Designing a nanobody against tRNA 2-thiouridine synthesizing protein D

How does a binder grip a surface where oily side chains lie among charged and polar ones? Covering the former is favorable, but pulling water away from the latter costs energy unless they get new partners. This site on tRNA 2-thiouridine synthesizing protein D from Glaciecola poses that problem across its helices and adjoining loops.

Target sequence: MNKFLIFVTRSPFDSLNGLTALSFCEAAIELGHEIEQVFFYQQGVQQANVDIQPATGEKNLLAQWLAFSEQTKTPLNVCVTASIKRGVLSEPDATAMRLHCNVHCAFNPVGMADYFSALNTSSSCDPDALICMQF

Starting nanobody: QVQLQESGGGLVQAGGSLRLSCAASGSSIRLYSMGWYRQAPGKQRELVAVIGYRHIDYADSVKGRFTISRDNAKNTVYLQMDSLRPEDTAVYYCNAKRLTNAGEDYWGQGTQVTVSS

This is the structural model for those sequences.
């Protein structure tokens, strides 16, 4: 059994690549592996944006992440700095900037320094060390 | 697509026990959050228990009396019902919710559980 950290860096506008991470998660779970969490960074922060509407007939990637998180209780973490730079605002940031909050509430805003510190601690002591998969 | 078949229902005296089974075919139950729901006459269908990827939850009315479990090798989910009460009388339904597709729900046909005084 392996434990995976899923690092999502591509925007929902590249829908083929955006769905690959979910397909990986399903395959890993079917094989008995764990998904520790999903972290959205760079353009991937746009996958948390409620204002993006898929075209008729396109898969709704946000809805799929929400279903995955709800059904598996897997944390969805989104980088605060990358989000702000790309107009993706959590409630506190939107309030402070007098702008609209557009991050879905299922996503947890996190800072990169704290996140990477937690990863290094977890991976340094465990023979089943966390495997980072980037999409 | 997953197909679900419940079994194990029946008539039992208050204080007794029953074990419900939900056999799944067509897909692995690993890909689903599996659950038991019940519907008594004249009432809304209500959640009894759910067993997901990393969580198990129970309705408050059954905590400590009912136990949900899964056997992935047999592709089967169970509901052990102990200390049964007349209020537990209902049709019990097995449910499968796909982990990555919102709204992809599958239901069994249900099995009747009747608890007499």
């Amino acid at each position: 059994m392996n434990k995976f950290l899923i690092f999502v860096t591509r925007s929902p506008f590249d829908s083929l690549n955006g769905l690959t991470a979910l397909s990986f998660c399903e395959a890993a779970i079917e094989l008995g592996h764990e998904i520790e969490q999903v972290f959205f960074y760079q353009q991937g922060v746009q996958q948390a944006n409620v204002d993006i509407q898929p075209a008729t007939g396109e898969k709704n990637l946000l809805a799929q992440w929400l279903a995955f998180s709800e059904q598996t209780k897997t944390p969805l973490n989104v980088c605060v700095t990358a989000s702000i730079k790309r107009g993706v605002l959590s409630e506190p940031d939107a309030t402070a900037m007098r702008l609209h909050c557009n991050v879905h509430c299922a996503f947890n805003p996190v800072g990169m320094a704290d996140y990477f510190s937690a990863l290094n601690t977890s991976s340094s002591c465990d023979p089943d060390a966390l495997i980072c998969m980037q999409f | 697509q997953v197909q679900l078949q419940e079994s194990g229902g029946g008539l039992v005296q208050a204080g007794g026990s029953l074990r419900l089974s939900c056999a799944a075919s067509g897909s692995s139950i690993r890909l689903y959050s599996m659950g038991w729901y019940r519907q008594a006459p004249g009432k809304q269908r209500e959640l009894v228990a759910v067993i997901g990827y990393r969580h198990i939850d129970y309705a408050d009315s059954v905590k400590g009396r009912f136990t949900i479990s899964r056997d992935n090798a047999k592709n089967t989910v169970y509901l052990q019902m102990d200390s049964l009460r007349p209020e537990d009388t209902a049709v019990y339904y097995c449910n499968a919710k796909r982990l990555t597709n919102a709204g992809e729900d599958y239901w069994g046909q249900g099995t009747q559980v009747t608890v007499s005084s």

Residues are numbered sequentially along each chain, not by an antibody scheme. All structures and outcomes here are computed, and none has been checked by experiment. Each round mutates the current lead, the best design so far, and is compared with it.

1. Q: What happens with R to L at position 98, in the binder's CDR3 loop? A: Predicted affinity is lower. Arginine forms a salt bridge with target E26, which leucine cannot do, and the variant has no reliably modelled binding position. The acid probably favors a polar neighbor.

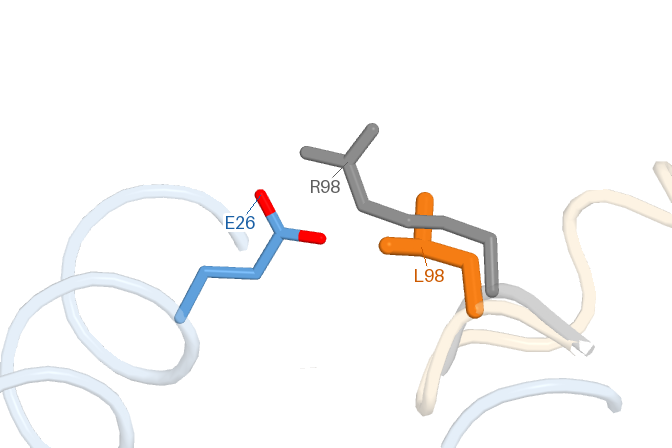
R (gray) to L (orange) at position 98, overlaid on the earlier pose, with target E26 in blue. The close-ups each come from a single predicted structure, whose polar contacts are dashed; the text counts only contacts that most of the models share.

2. Q: How does Y to H at position 53, in CDR2, fare? A: It gives a poorer predicted binder. Tyrosine rests against target I29 and T72 and hydrogen-bonds to the backbone of I35. The variant's placement is uncertain, but histidine may be too short to do both jobs.

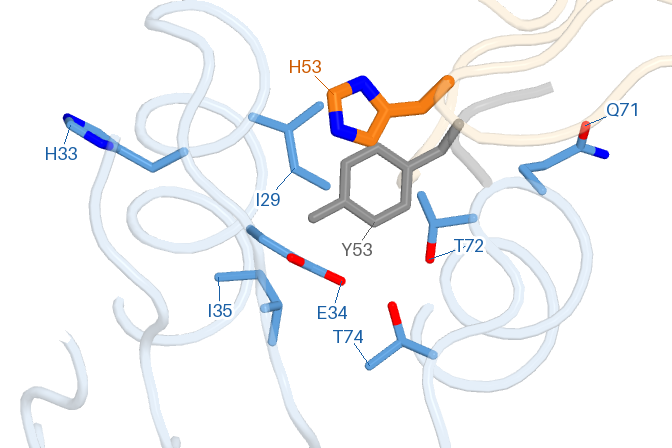
Y to H at position 53, near target I29, I35 and T72.

3. Q: What about L to G at position 99, in CDR3? A: The mutation is predicted to destabilize the complex. Leucine lies against target I29, Q71 and T72, while its backbone bonds to that of F68. No dependable pose emerges with glycine, which removes the side chain and may loosen the loop.

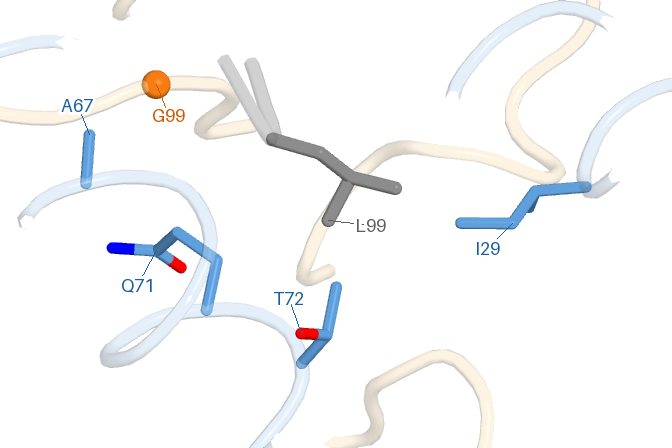
L to G at position 99, overlaid on the earlier pose beside target I29, Q71 and T72.

4. Q: What does T to R at position 100, in CDR3, do? A: Predicted affinity is higher, and this becomes the current lead. Threonine touches target L22, E26 and F68, hydrogen-bonding to E26. Arginine gives up F68 but keeps L22, forms a salt bridge with E26, reaches A67 and hydrogen-bonds to Q64. Its length and charge probably help, though neighboring contacts also shift.

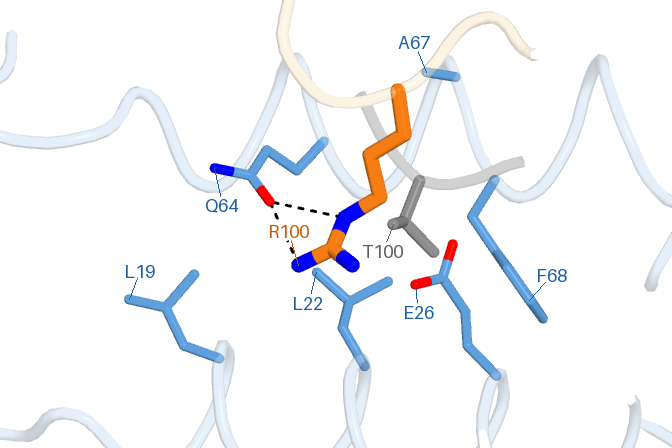
T to R at position 100, among target L22, E26, Q64 and A67.

5. Q: What follows from R to H at position 98? A: The variant is a better predicted binder and is carried forward. The salt bridge from this position to target E26 disappears, and histidine only grazes E26 and Q71. Elsewhere, binder L99 regains its backbone bond to target F68 and binder R100 bonds to target S23, while binder L31 and K97 lose backbone bonds to target Q71. A smaller polar residue may let the loop settle, but histidine's own contacts do not explain the gain.

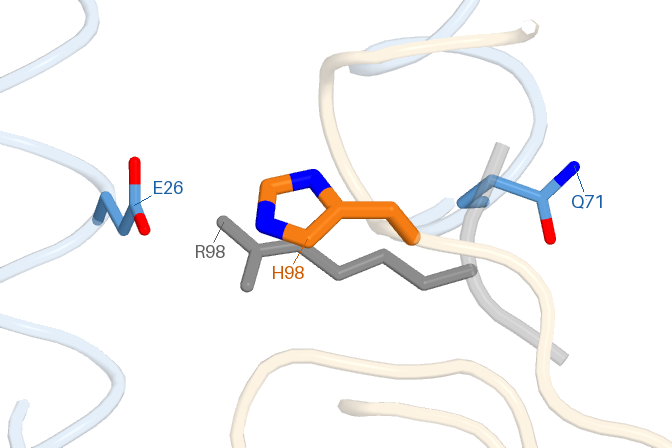
R to H at position 98, with target E26 and Q71.

6. Q: With H98 in place, what does R to T at position 100 do? A: Predicted affinity is much lower, so R100 stays. Threonine recovers its earlier contacts but lacks the salt bridge to target E26 and the hydrogen bonds to S23 and Q64. This again suggests that reach and charge matter.

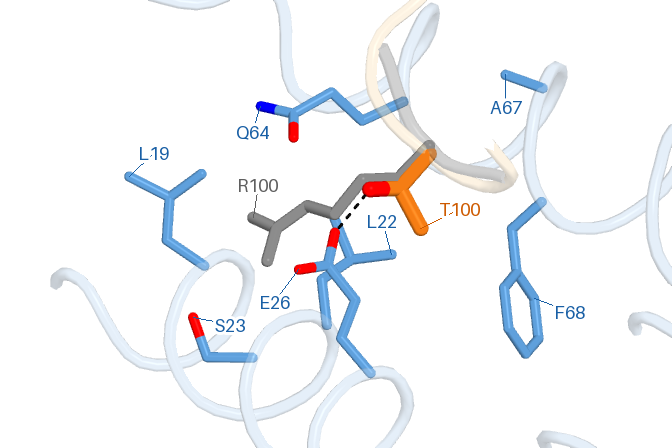
R to T at position 100, near target S23, E26, Q64 and F68.

7. Q: How does R to V at position 30, in CDR1, turn out? A: It is predicted to destabilize the complex greatly. Arginine leans against target E30, whereas valine scarcely reaches I29 or E30. A long, positive side chain may suit this acidic spot even without a modelled salt bridge.

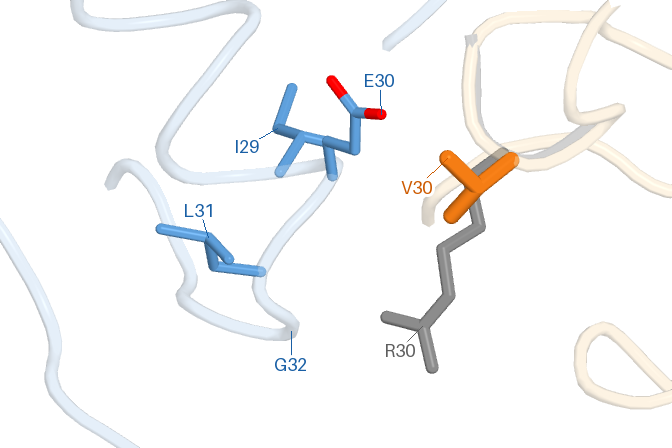
R to V at position 30, beside target I29 and E30.

8. Q: What comes of L to I at position 99? A: The mutation is predicted to stabilize the complex and joins the current lead. Isoleucine keeps contact with target I29 and T72 and the backbone bond to F68, while its packing shifts from F68 to Q71. Binder R100 gains a hydrogen bond to the backbone of target L19. Branching closer to the backbone may give a better fit at the same size.

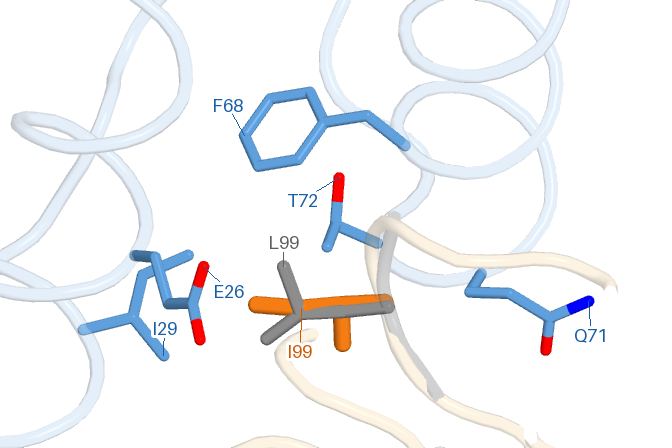
L to I at position 99, among target I29, F68, Q71 and T72.

9. Q: What about S to E at position 33, in CDR1? A: This is a poorer predicted binder. Serine hydrogen-bonds to the side chain and backbone of target Q71. Glutamate still touches Q71 but loses those bonds, plausibly because it is longer and lacks serine's hydrogen-donating hydroxyl.

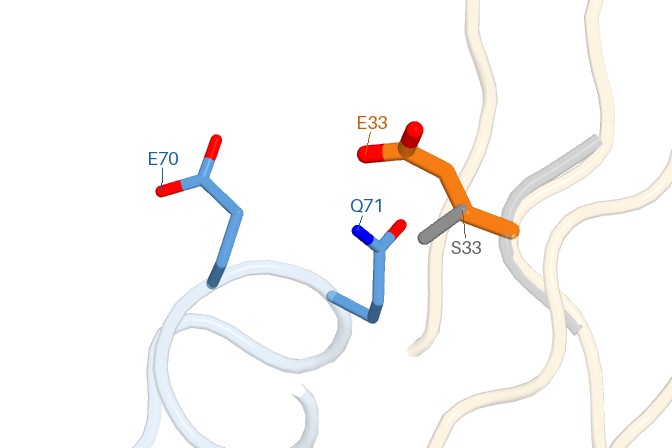
S to E at position 33, with target E70 and Q71.

10. Q: How does D to S at position 105, in CDR3, fare? A: Predicted affinity is essentially unchanged, and the current lead keeps D105. Neither residue touches the target consistently, which may explain the indifference, although binder S33 loses its bond to the backbone of target Q71.

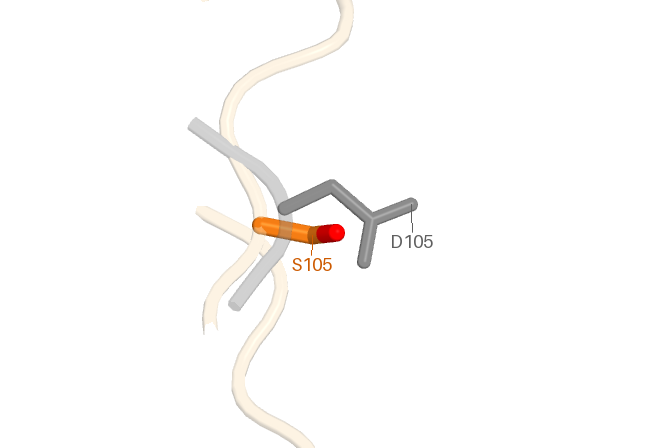
D to S at position 105, with no target residue near enough to draw.

11. Q: What happens with H to I at position 98? A: The result is a far poorer predicted binder. In the current lead, histidine now hydrogen-bonds to target E26. Isoleucine's side chain cannot, and the variant cannot be placed with confidence. As with leucine, a hydrocarbon seems ill suited to this acid.

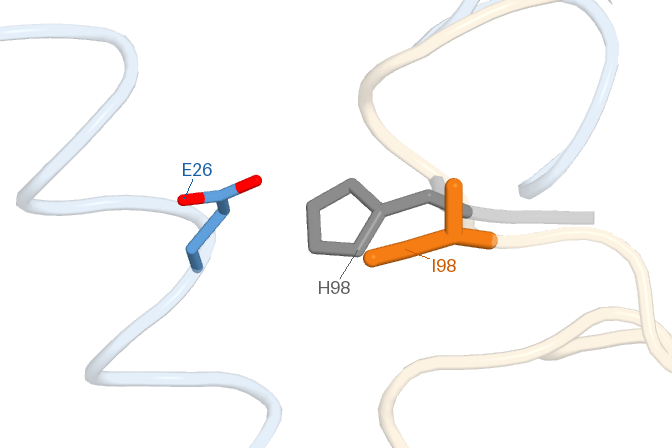
H to I at position 98, beside target E26.

12. Q: What does R to F at position 100 do? A: It lowers predicted affinity. Phenylalanine lies against target L22, C25, E26 and F68, but forfeits the salt bridge to E26 and the hydrogen bonds to L19, S23 and Q64. Binder H98 also loses its bond to target E26. The new packing apparently cannot replace that polar network.

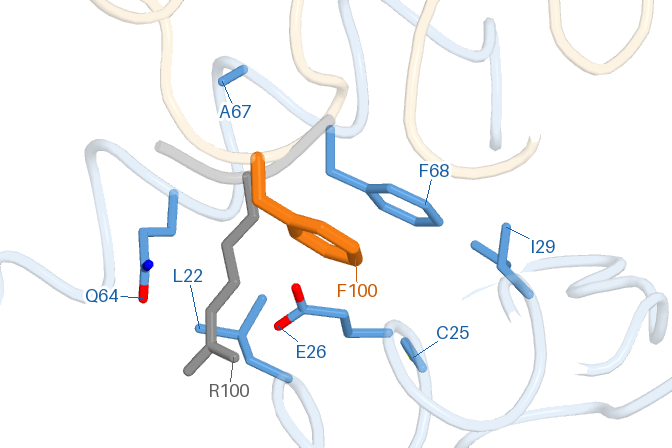
R to F at position 100, among target L22, C25, E26 and F68.

13. Q: How does I to T at position 99 turn out? A: Predicted affinity is far lower. Threonine keeps the backbone bond to target F68 and adds a hydrogen bond to E26, but loses touch with I29. Binder S33 and R54 also lose hydrogen bonds to target Q71 and T74, respectively. Hydrophobic contact seems worth more here than a new polar bond.

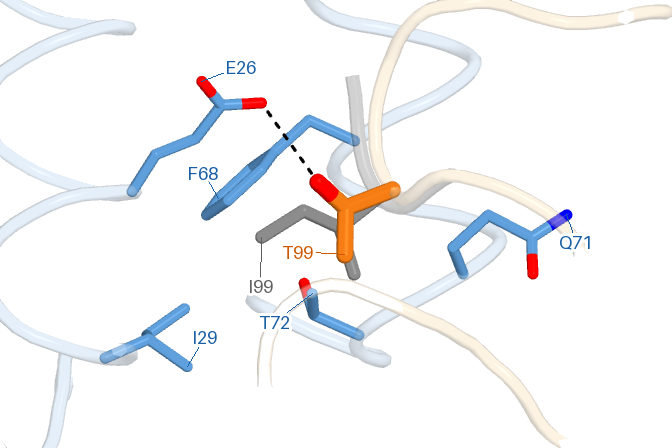
I to T at position 99, near target E26, I29 and F68.

14. Q: What follows from R to S at position 54, in CDR2? A: It is predicted to destabilize the complex severely. Arginine runs along target T72, K73 and T74, hydrogen-bonding to T74 and the backbones of I35 and T72. Serine is probably too short to span these groups, and no trustworthy pose is found.

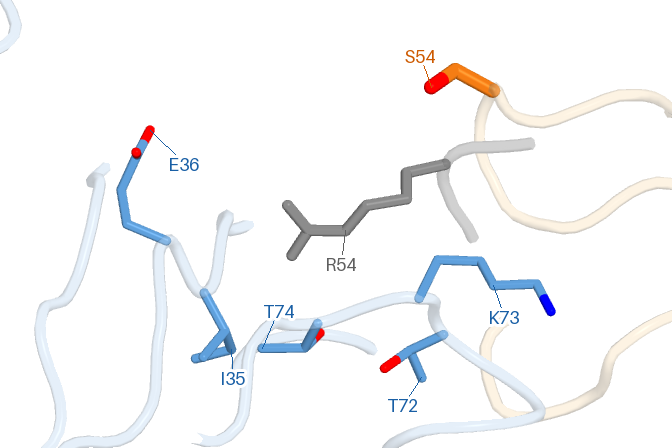
R to S at position 54, overlaid on the earlier pose near target I35, T72, K73 and T74.

15. Q: What comes of I to W at position 99? A: It makes a much poorer predicted binder. Tryptophan spreads onto target L22, C25, E26 and F68 but leaves I29. Binder R54 loses its hydrogen bond to target T74, and binder R100 its bond to target L19. The bulky ring may displace its neighbors, so broader contact need not mean better fit.

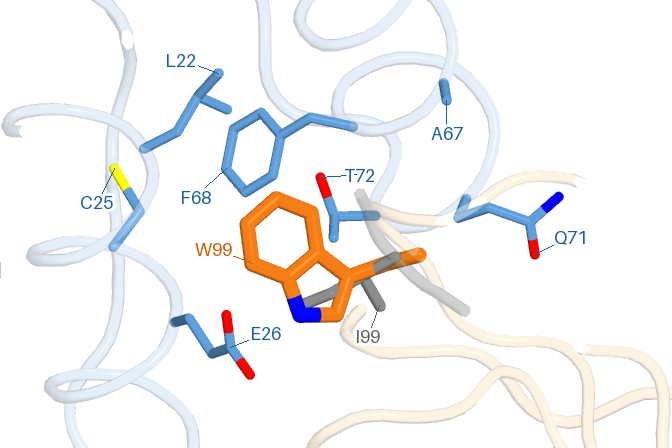
I to W at position 99, among target L22, C25, E26 and F68.

16. Q: What about Y to W at position 53? A: Predicted affinity is lower. Tryptophan touches target I29, E34, I35 and T72, but lacks the bonds that tyrosine now makes to the backbones of target H33 and I35. Binder R54 and H98 also lose bonds to target T74 and E26, respectively. Together with round 2, this suggests that the placement of tyrosine's hydroxyl matters.

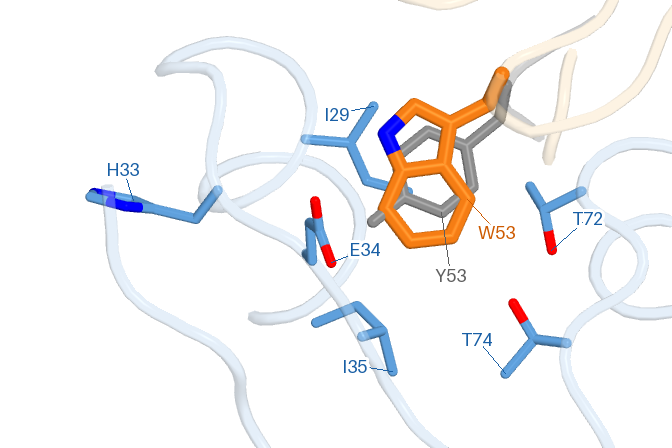
Y to W at position 53, near target I29, H33, I35 and T72.

17. Q: How does R to Y at position 30 fare? A: The variant is a far poorer predicted binder. Arginine contacts target E30, while tyrosine leaves the pose too uncertain to read. Since valine also fares badly, charge may matter more than bulk here.

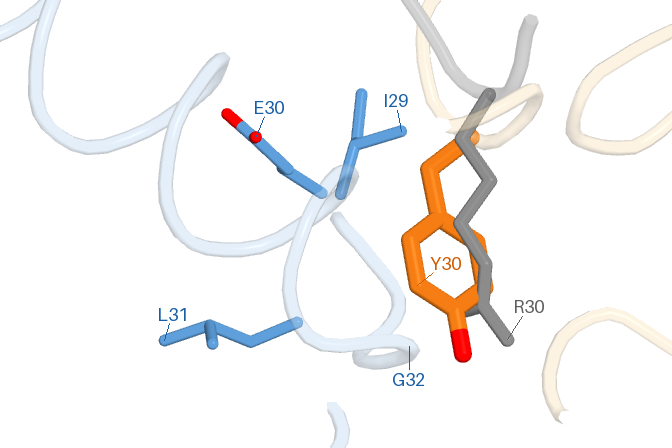
R to Y at position 30, beside target I29, E30 and G32.

The best design overall is the lead from round 8, a far better predicted binder than the start. It carries R to H at position 98, L to I at position 99 and T to R at position 100.

Final nanobody: QVQLQESGGGLVQAGGSLRLSCAASGSSIRLYSMGWYRQAPGKQRELVAVIGYRHIDYADSVKGRFTISRDNAKNTVYLQMDSLRPEDTAVYYCNAKHIRNAGEDYWGQGTQVTVSS

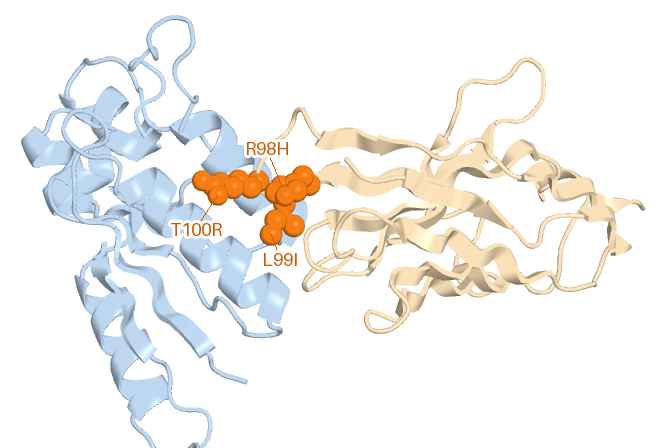
The final complex, with the target pale blue, the binder pale orange and the side chains that differ from the start as orange spheres.

What does this target want from a binder? In CDR3, the predictions favor a medium-sized hydrophobic residue between polar ones. Binder I99 lies against target I29, Q71 and T72. On one side, a compact H98 hydrogen-bonds to target E26. On the other, a long, positive R100 pairs with that same acid and reaches target L19, S23 and Q64.

In the other loops, the predictions favor keeping binder R30 beside target E30, the small hydroxyl of binder S33 at target Q71, and binder Y53 and R54 bonded to the target's backbone. They disfavor hydrocarbon side chains at binder position 98, glycine, threonine or tryptophan at 99, glutamate at 33, histidine or tryptophan at 53, and the uncharged replacements tried at 30, 54 and 100.